# A nanobody against RecX, mutation by mutation

A tryptophan in a loop between two helices was the landmark of this site on the regulatory protein RecX from Pasteurellaceae. All structures here were computed, and every verdict on binding came from a predicted score for the interface rather than a measurement.

Target sequence: MTNYTAINYLLYLLSKRDYSEQDLRRKLVQKEYSQEEIEQAIERAQANNWQSDERYCAGFIRYRSQQGIGPRRLKQELKLKGIKDWLINQELENAEIDWFILAEQVFEKKRPQVWDIKAKQKMWRFMLSRGFYNDHFSHLMDIDYNDTEYE

Starting nanobody: QVQLQESGGGLVQAGGSLRLSCTTSGFTGITILYSWFRQAPGEEREFVGAIWYRDDSTDYADSVKGRFTISRDNAKNTFYLQMNSLKTEDTAVYYCAKFERIIPGGNPRLKYYWGQGTQVTVSS

Co-folded model of the target and the binder:
């Protein structure tokens, strides 16, 4: 930190990437700007569309889905960033991501050489942890040959 | 394609004055503000002040308030830093900068463009 006013520090941060409003507020609090300075800086940035939770949310969804993160986990992560539920749902719909195709891509990258019941259990946990719902990938679990009958 | 060129740096005695100029050319977006920064050897680049494009209001770092003034001349695409009551701690390379909102590929972004810097040396 090198002598910035609140608004100029906020613009410096935004020159590096988009931020959620909550993240910006936290950074300004950490720099010990007054509550009045923070409110004025945030209000000015939003009024001028320099900061937008909508833009942040859209970019976050695009970036994280490209890393193989599914919609359940995306919602959880965006909530922690302070994005409202209605906006998360709107931007997930706007992204027009085929979650079934993405789940297949993530599944194939993780596919083990041996497809026994232990491998199936591990894959179920993995796909759920990546944020996919059961219906996105359950059909992929049944494609294998040489599986054991205790399934 | 945005270019900024500082001029007016040099050697000055403590208590003296110096005026820096920054000529801008090119454009990629909507100008938000012009600013001055400075950097002493071995230190981080430090905000000095800014002038807002829309209304010419100014912001200054506490260390220069009352001594430095930023102004601009729209007809010449130039903005200035008037430095008065100079102190040895004002010695630094001074950079001018332009802050724009740009829309590459339809996605709005905020970007600083920087000059190459001009040396200001304040002797005791």
């Amino acid at each position: 930190m090198t002598n910035y006013t609140a608004i100029n520090y906020l613009l410096y941060l935004l020159s590096k990437r988009d931020y959620s409003e909550q993240d910006l507020r936290r950074k300004l609090v950490q720099k010990e700007y007054s509550q009045e300075e923070i409110e004025q800086a945030i209000e000015r940035a939003q009024a001028n569309n320099w900061q937008s939770d909508e833009r942040y949310c859209a970019g976050f969804i695009r970036y994280r889905s490209q890393q193989g993160i599914g919609p359940r986990r995306l919602k959880q992560e965006l909530k922690l960033k302070g994005i409202k539920d209605w906006l998360i749902n709107q931007e997930l719909e706007n992204a027009e991501i085929d979650w079934f195709i993405l789940a297949e891509q993530v599944f194939e990258k993780k596919r083990p050489q041996v497809w026994d019941i232990k491998a199936k259990q591990k894959m179920w946990r993995f796909m759920l942890s990546r944020g996919f719902y059961n219906d996105h990938f359950s059909h992929l679990m049944d494609i294998d040959y040489n599986d054991t009958e205790y399934e | 394609q945005v270019q900024l060129q500082e001029s007016g740096g040099g050697l000055v005695q403590a208590g003296g004055s110096l005026r820096l100029s920054c000529t801008t050319s090119g454009f990629t977006g909507i100008t938000i503000l012009y600013s001055w920064f400075r950097q002493a050897p071995g230190e981080e680049r430090e905000f000095v002040g800014a002038i807002w494009y829309r209304d010419d209001s100014t912001d200054y770092a506490d260390s220069v308030k009352g001594r430095f003034t930023i102004s601009r001349d729209n007809a010449k695409n130039t903005f200035y830093l008037q430095m008065n009551s100079l102190k040895t701690e004002d010695t630094a390379v001074y950079y001018c900068a332009k802050f724009e909102r740009i829309i590459p590929g339809g996605n709005p972004r905020l970007k600083y463009y920087w000059g190459q810097g001009t040396q200001v040396t304040v002797s005791s």

That tryptophan, target Trp50, met binder Ile32 from CDR1, Trp52 from CDR2 and Leu110 from CDR3. Beside it ran a target helix carrying Ile7, Asn8, Leu11, Tyr12, Leu14 and Ser15, while the binder's framework covered target Asn3 and Tyr4 in the preceding loop. Each trial mutated the best binder so far, called the parent.

## Trial 1: Phenylalanine in place of Leu110

Phenylalanine in place of Leu110 left predicted affinity about the same. The ring lay against target Leu14 and Trp50 just as leucine had, so either hydrophobic side chain seemed able to cover this patch. Leucine was kept.

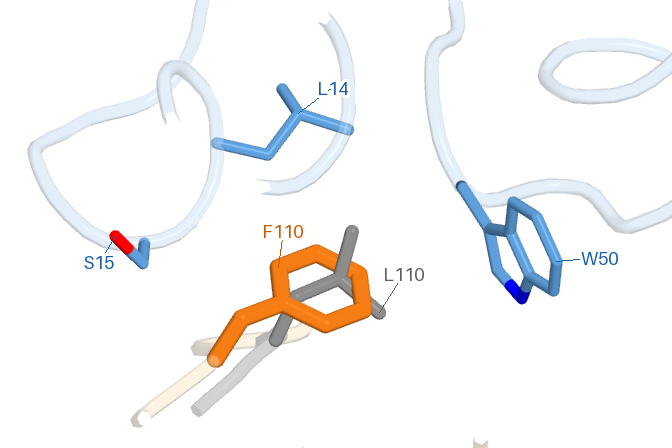
Phenylalanine (orange) in place of Leu110 (gray), with target Leu14, Ser15 and Trp50 in blue. The close-ups each come from a single predicted structure, whose polar contacts are dashed; a bond that most other predictions lack is treated as absent in the text.

## Trial 2: Histidine in place of Leu33

With histidine in place of Leu33 in CDR1, the modelled interface deteriorated. Leucine had only grazed target Asn8 and Leu11, and the variant could not be placed reliably. A polar ring may have been a poor neighbour for target Leu11, though no contacts confirmed this. The parent stood.

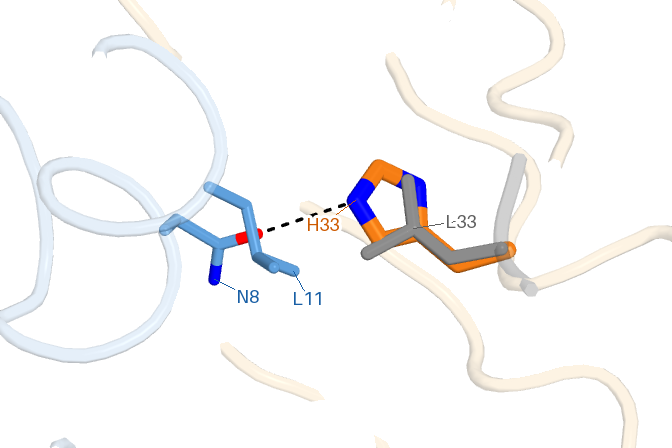
Histidine in place of Leu33, near target Asn8 and Leu11.

## Trial 3: Asparagine in place of Asp59, glutamine in place of Phe99

Asparagine in place of Asp59, with glutamine in place of Phe99, was predicted to impair binding. In the parent, Asp59 of CDR2 rested on target Thr5 and hydrogen-bonded to Asn8, while Phe99 of CDR3 covered target Leu11 and Ser15. The variant had no dependable pose and was dropped. A charge and a hydrophobic ring had gone together, so their effects could not be separated.

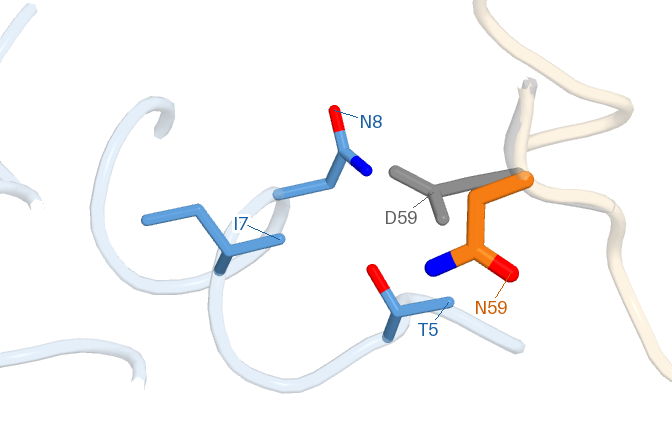
Asparagine in place of Asp59, laid onto the parent's pose beside target Thr5, Ile7 and Asn8.

## Trial 4: Glutamine in place of Arg101

Glutamine in place of Arg101 in CDR3 made the modelled interaction far stronger. Arginine had brushed target Asn48 and Asn49, and glutamine touched these and Trp50 just as lightly, which hardly explained so large a gain. Removing a positive charge may have suited a site bearing target Arg44 and Arg55. This variant became the parent.

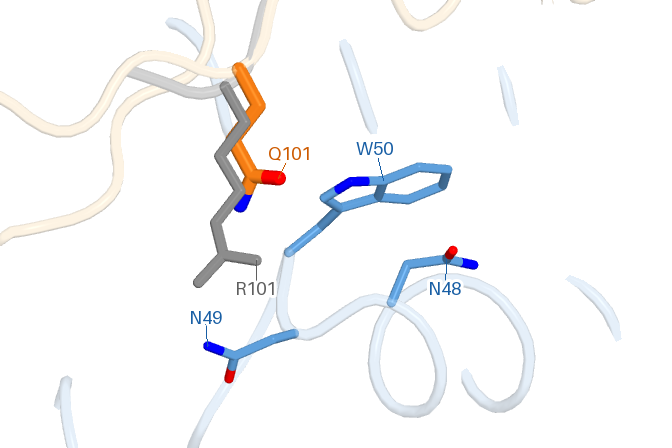
Glutamine in place of Arg101, with target Asn48, Asn49 and Trp50.

## Trial 5: Isoleucine in place of Leu33, tryptophan in place of Phe99

Combining isoleucine in place of Leu33 with tryptophan in place of Phe99 gave much lower predicted affinity. Both original residues faced target Leu11, and the variant found no convincing position. Branching nearer the backbone or a larger ring might have crowded the helix, but neither was isolated. Both were discarded.

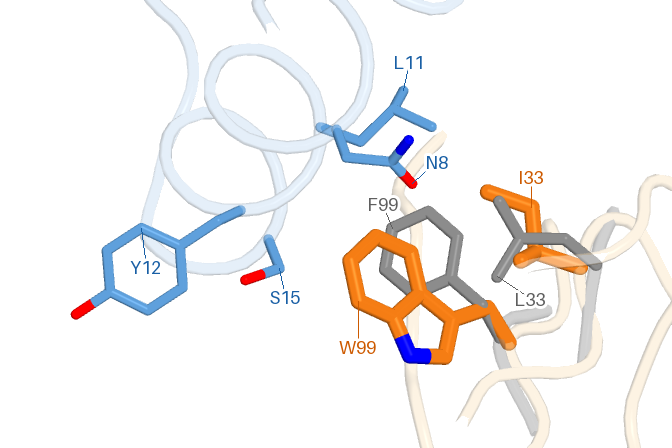
Isoleucine in place of Leu33 and tryptophan in place of Phe99, overlaid on the parent's pose with target Asn8, Leu11, Tyr12 and Ser15.

## Trial 6: Arginine in place of Phe99

Arginine in place of Phe99 was far inferior by the score. The ring had covered target Leu11 and Ser15, whereas the arginine variant yielded no trustworthy complex. Burying a charge against a leucine is costly, which probably contributed. The parent was unchanged.

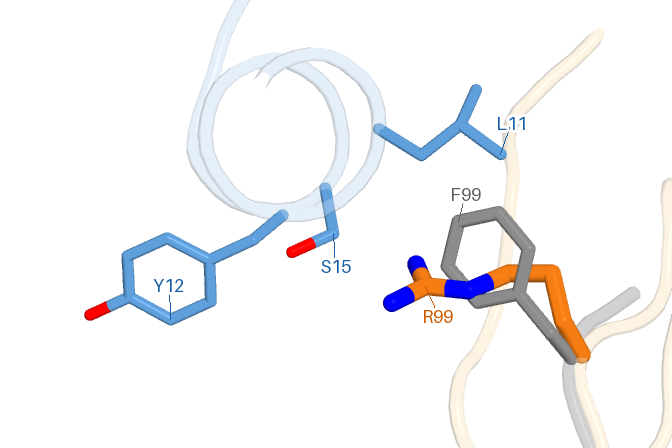
Arginine in place of Phe99, laid onto the parent's pose near target Leu11, Tyr12 and Ser15.

## Trial 7: Methionine in place of Pro108

With methionine in place of Pro108 in CDR3, the modelled interface improved. Proline had leaned on target Arg55; methionine lay against target Trp50, which also gained a hydrogen bond from binder Gln101. A flexible, sulfur-containing side chain fits well against aromatic rings, and losing proline may also have let the loop adjust. The mutation was carried forward.

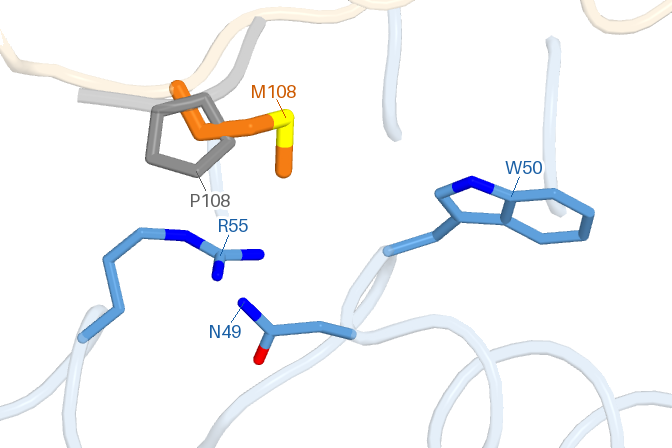
Methionine in place of Pro108, with target Asn49, Trp50 and Arg55.

## Trial 8: Tyrosine in place of Phe99

Tyrosine in place of Phe99 was level with the parent by the score. It preserved the packing against target Leu11 and Ser15 and added a hydrogen bond to the Leu11 backbone, but the bond from binder Gln101 to target Trp50 disappeared. Gain and loss may have cancelled, and tyrosine was not adopted.

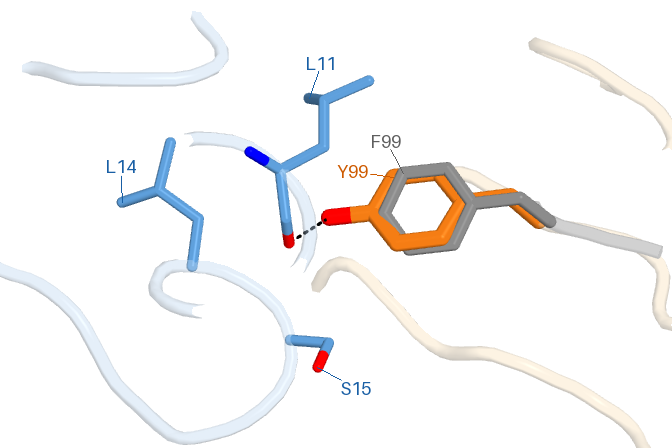
Tyrosine in place of Phe99, beside target Leu11, Leu14 and Ser15.

## Trial 9: Glutamine in place of Asp59, valine in place of Phe99

Glutamine in place of Asp59, together with valine in place of Phe99, made the modelled interaction much weaker. Glutamine retained the contact with target Thr5 and the hydrogen bond to Asn8. Valine lost steady contact with the target, although binder Tyr112 now reached target Tyr12. Valine may have been too short to cover target Leu11, but a cost from glutamine could not be excluded. Neither was kept.

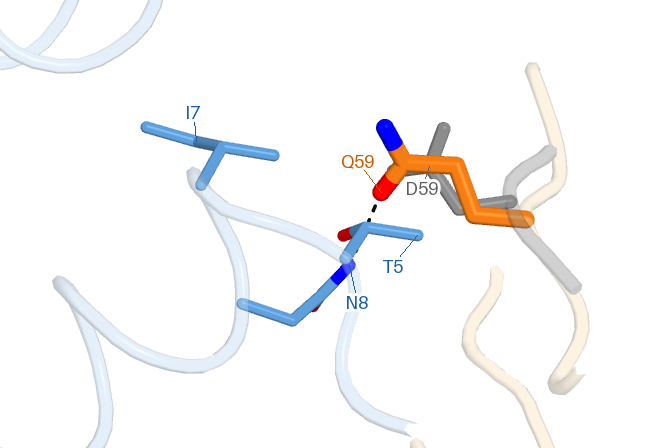
Glutamine in place of Asp59, with target Thr5, Ile7 and Asn8.

## Trial 10: Leucine in place of Phe99, valine in place of Asn107

With leucine in place of Phe99 and valine in place of Asn107, both in CDR3, predicted affinity was higher. Leucine held on to target Leu11 but gave up Ser15. Valine settled against target Arg55, where asparagine had made no lasting contact. Binder Leu110 also picked up target Ser15, and binder Tyr112 met target Tyr12. This broader packing plausibly explained the gain, which belonged to the pair. Both entered the parent.

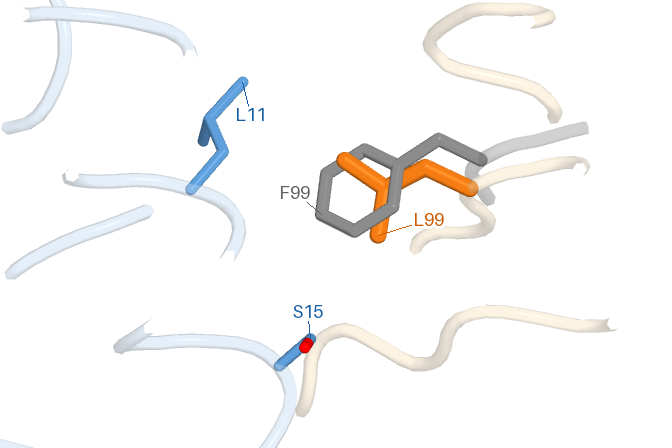
Leucine in place of Phe99, beside target Leu11 and Ser15.

## Trial 11: Histidine in place of Asp59

Histidine in place of Asp59 was predicted to impair binding. It still touched target Thr5 but lost the hydrogen bond to Asn8, suggesting that the compact carboxylate was a better partner for that amide. Aspartate stayed.

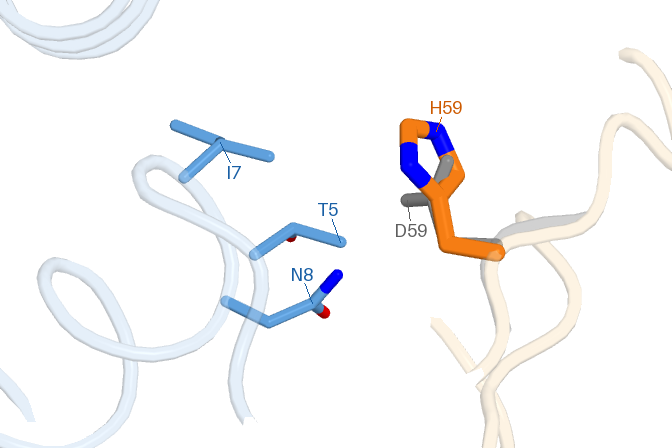
Histidine in place of Asp59, near target Thr5, Ile7 and Asn8.

## Trial 12: Tyrosine in place of Leu110

Tyrosine in place of Leu110 weakened the modelled interaction. It kept the contacts with target Leu14, Ser15 and Trp50 and even hydrogen-bonded to the Trp50 backbone. However, binder Val107 came away from target Arg55, and binder Met108 from target Trp50. The new bond apparently did not repay the disturbance to its neighbours, and the mutation was set aside.

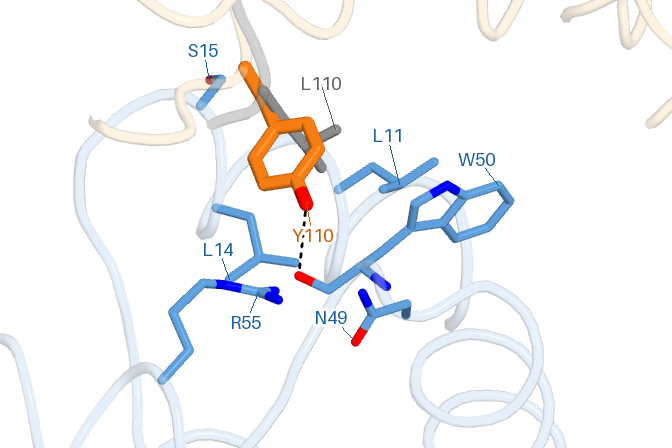
Tyrosine in place of Leu110, among target residues including Leu14, Ser15, Trp50 and Arg55.

## Trial 13: Alanine in place of Thr28

Alanine in place of Thr28 made no appreciable difference to predicted affinity. Neither side chain at this CDR1 position had a persistent contact with the target, consistent with the neutral result. Threonine remained.

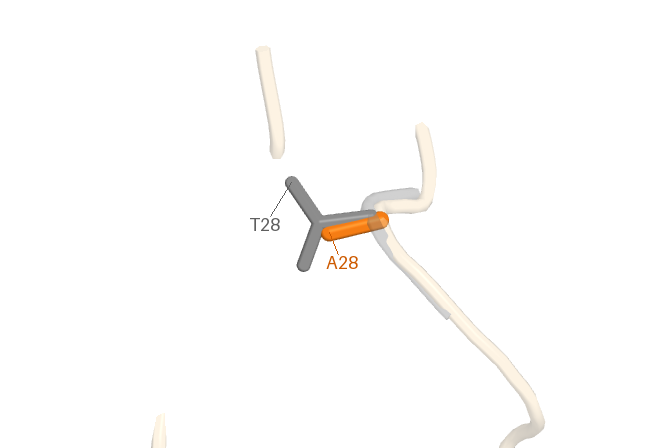
Alanine in place of Thr28, with no target residue close enough to draw.

## Trial 14: Arginine in place of Leu33, serine in place of Ala50

With arginine in place of Leu33 and serine in place of Ala50, the modelled interface deteriorated sharply. Binder Leu33 had skimmed target Asn8 and Leu11, and binder Ala50, in CDR2, had just reached Asn8. The variant's placement was uncertain. Added bulk or polarity may have fitted badly so near the helix, though neither mutation could be singled out. The parent was retained.

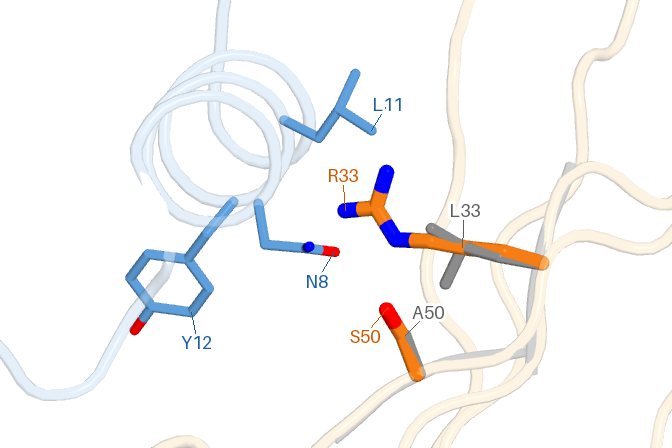
Arginine in place of Leu33 and serine in place of Ala50, overlaid on the parent's pose with target Asn8, Leu11 and Tyr12.

## Trial 15: Phenylalanine in place of Trp52

Phenylalanine in place of Trp52 left the modelled interaction about as strong as before. The smaller ring reached the same target residues, Ile7, Leu11, Arg44 and Trp50, so the full indole appeared dispensable. With no clear gain, tryptophan was kept.

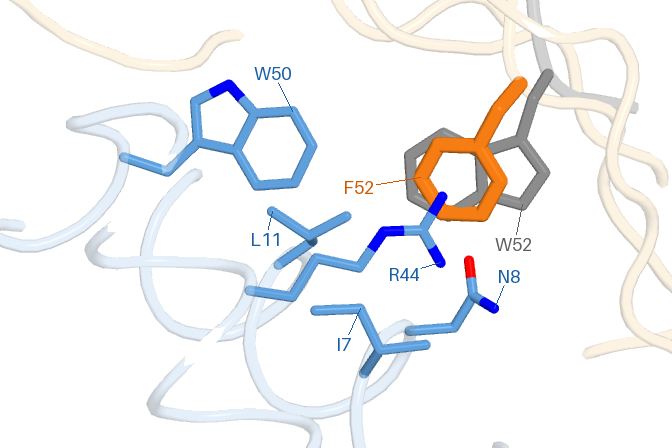
Phenylalanine in place of Trp52, with target Ile7, Asn8, Leu11, Arg44 and Trp50.

## Trial 16: Tryptophan in place of Leu110

Tryptophan in place of Leu110 lowered predicted affinity greatly. Leucine had fitted against target Leu14, Ser15 and Trp50, but no reliable arrangement emerged for the variant. Since phenylalanine had been tolerated in an earlier parent and tyrosine had scored lower, the indole probably exceeded the available room. Leucine stayed.

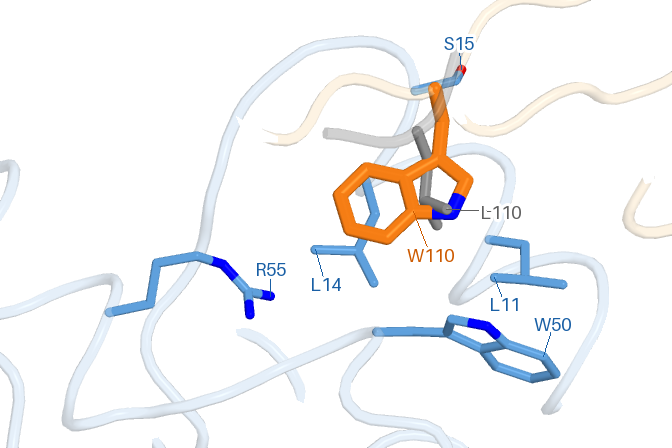
Tryptophan in place of Leu110, with target Leu11, Leu14, Ser15, Trp50 and Arg55.

## The final design

The best design was that of trial 10, far superior to the start by the score and with a confidently predicted interface. It carried leucine in place of Phe99, glutamine in place of Arg101, valine in place of Asn107 and methionine in place of Pro108, all in CDR3.

Final nanobody: QVQLQESGGGLVQAGGSLRLSCTTSGFTGITILYSWFRQAPGEEREFVGAIWYRDDSTDYADSVKGRFTISRDNAKNTFYLQMNSLKTEDTAVYYCAKLEQIIPGGVMRLKYYWGQGTQVTVSS

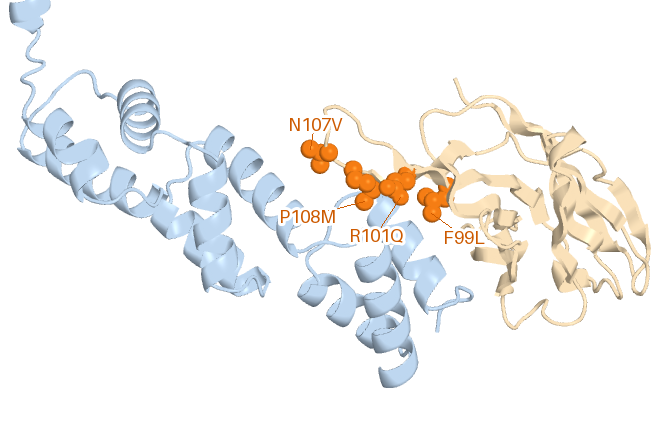
The final complex, with the target pale blue, the binder pale orange and side chains that differ from the start as orange spheres.

## What the predictions favored

The predictions favored hydrophobic cover for target Trp50, supplied by binder Ile32, Trp52, Met108 and Leu110. Binder Phe37, Phe47 and Ala61 lay over the target's Asn3 and Tyr4 region, with Glu46 hydrogen-bonded to Asn3, although these framework positions went untested.

On the binder, position 52 accepted tryptophan or phenylalanine, and position 110 leucine or phenylalanine. Position 99 was served by leucine, phenylalanine or tyrosine, each uncharged and able to reach target Leu11. Aspartate was preferred at 59, bonded to target Asn8, as were glutamine over arginine at 101 and methionine over proline at 108. Val107, against target Arg55, was favored together with Leu99.

The predictions argued against arginine at binder positions 99 and 101, histidine at 33 and 59, and tyrosine or especially tryptophan at 110. Glutamine, valine and tryptophan at 99, and isoleucine and arginine at 33, fared poorly but were tried only in pairs. An added hydrogen bond brought no predicted benefit when neighbouring contacts were lost with it.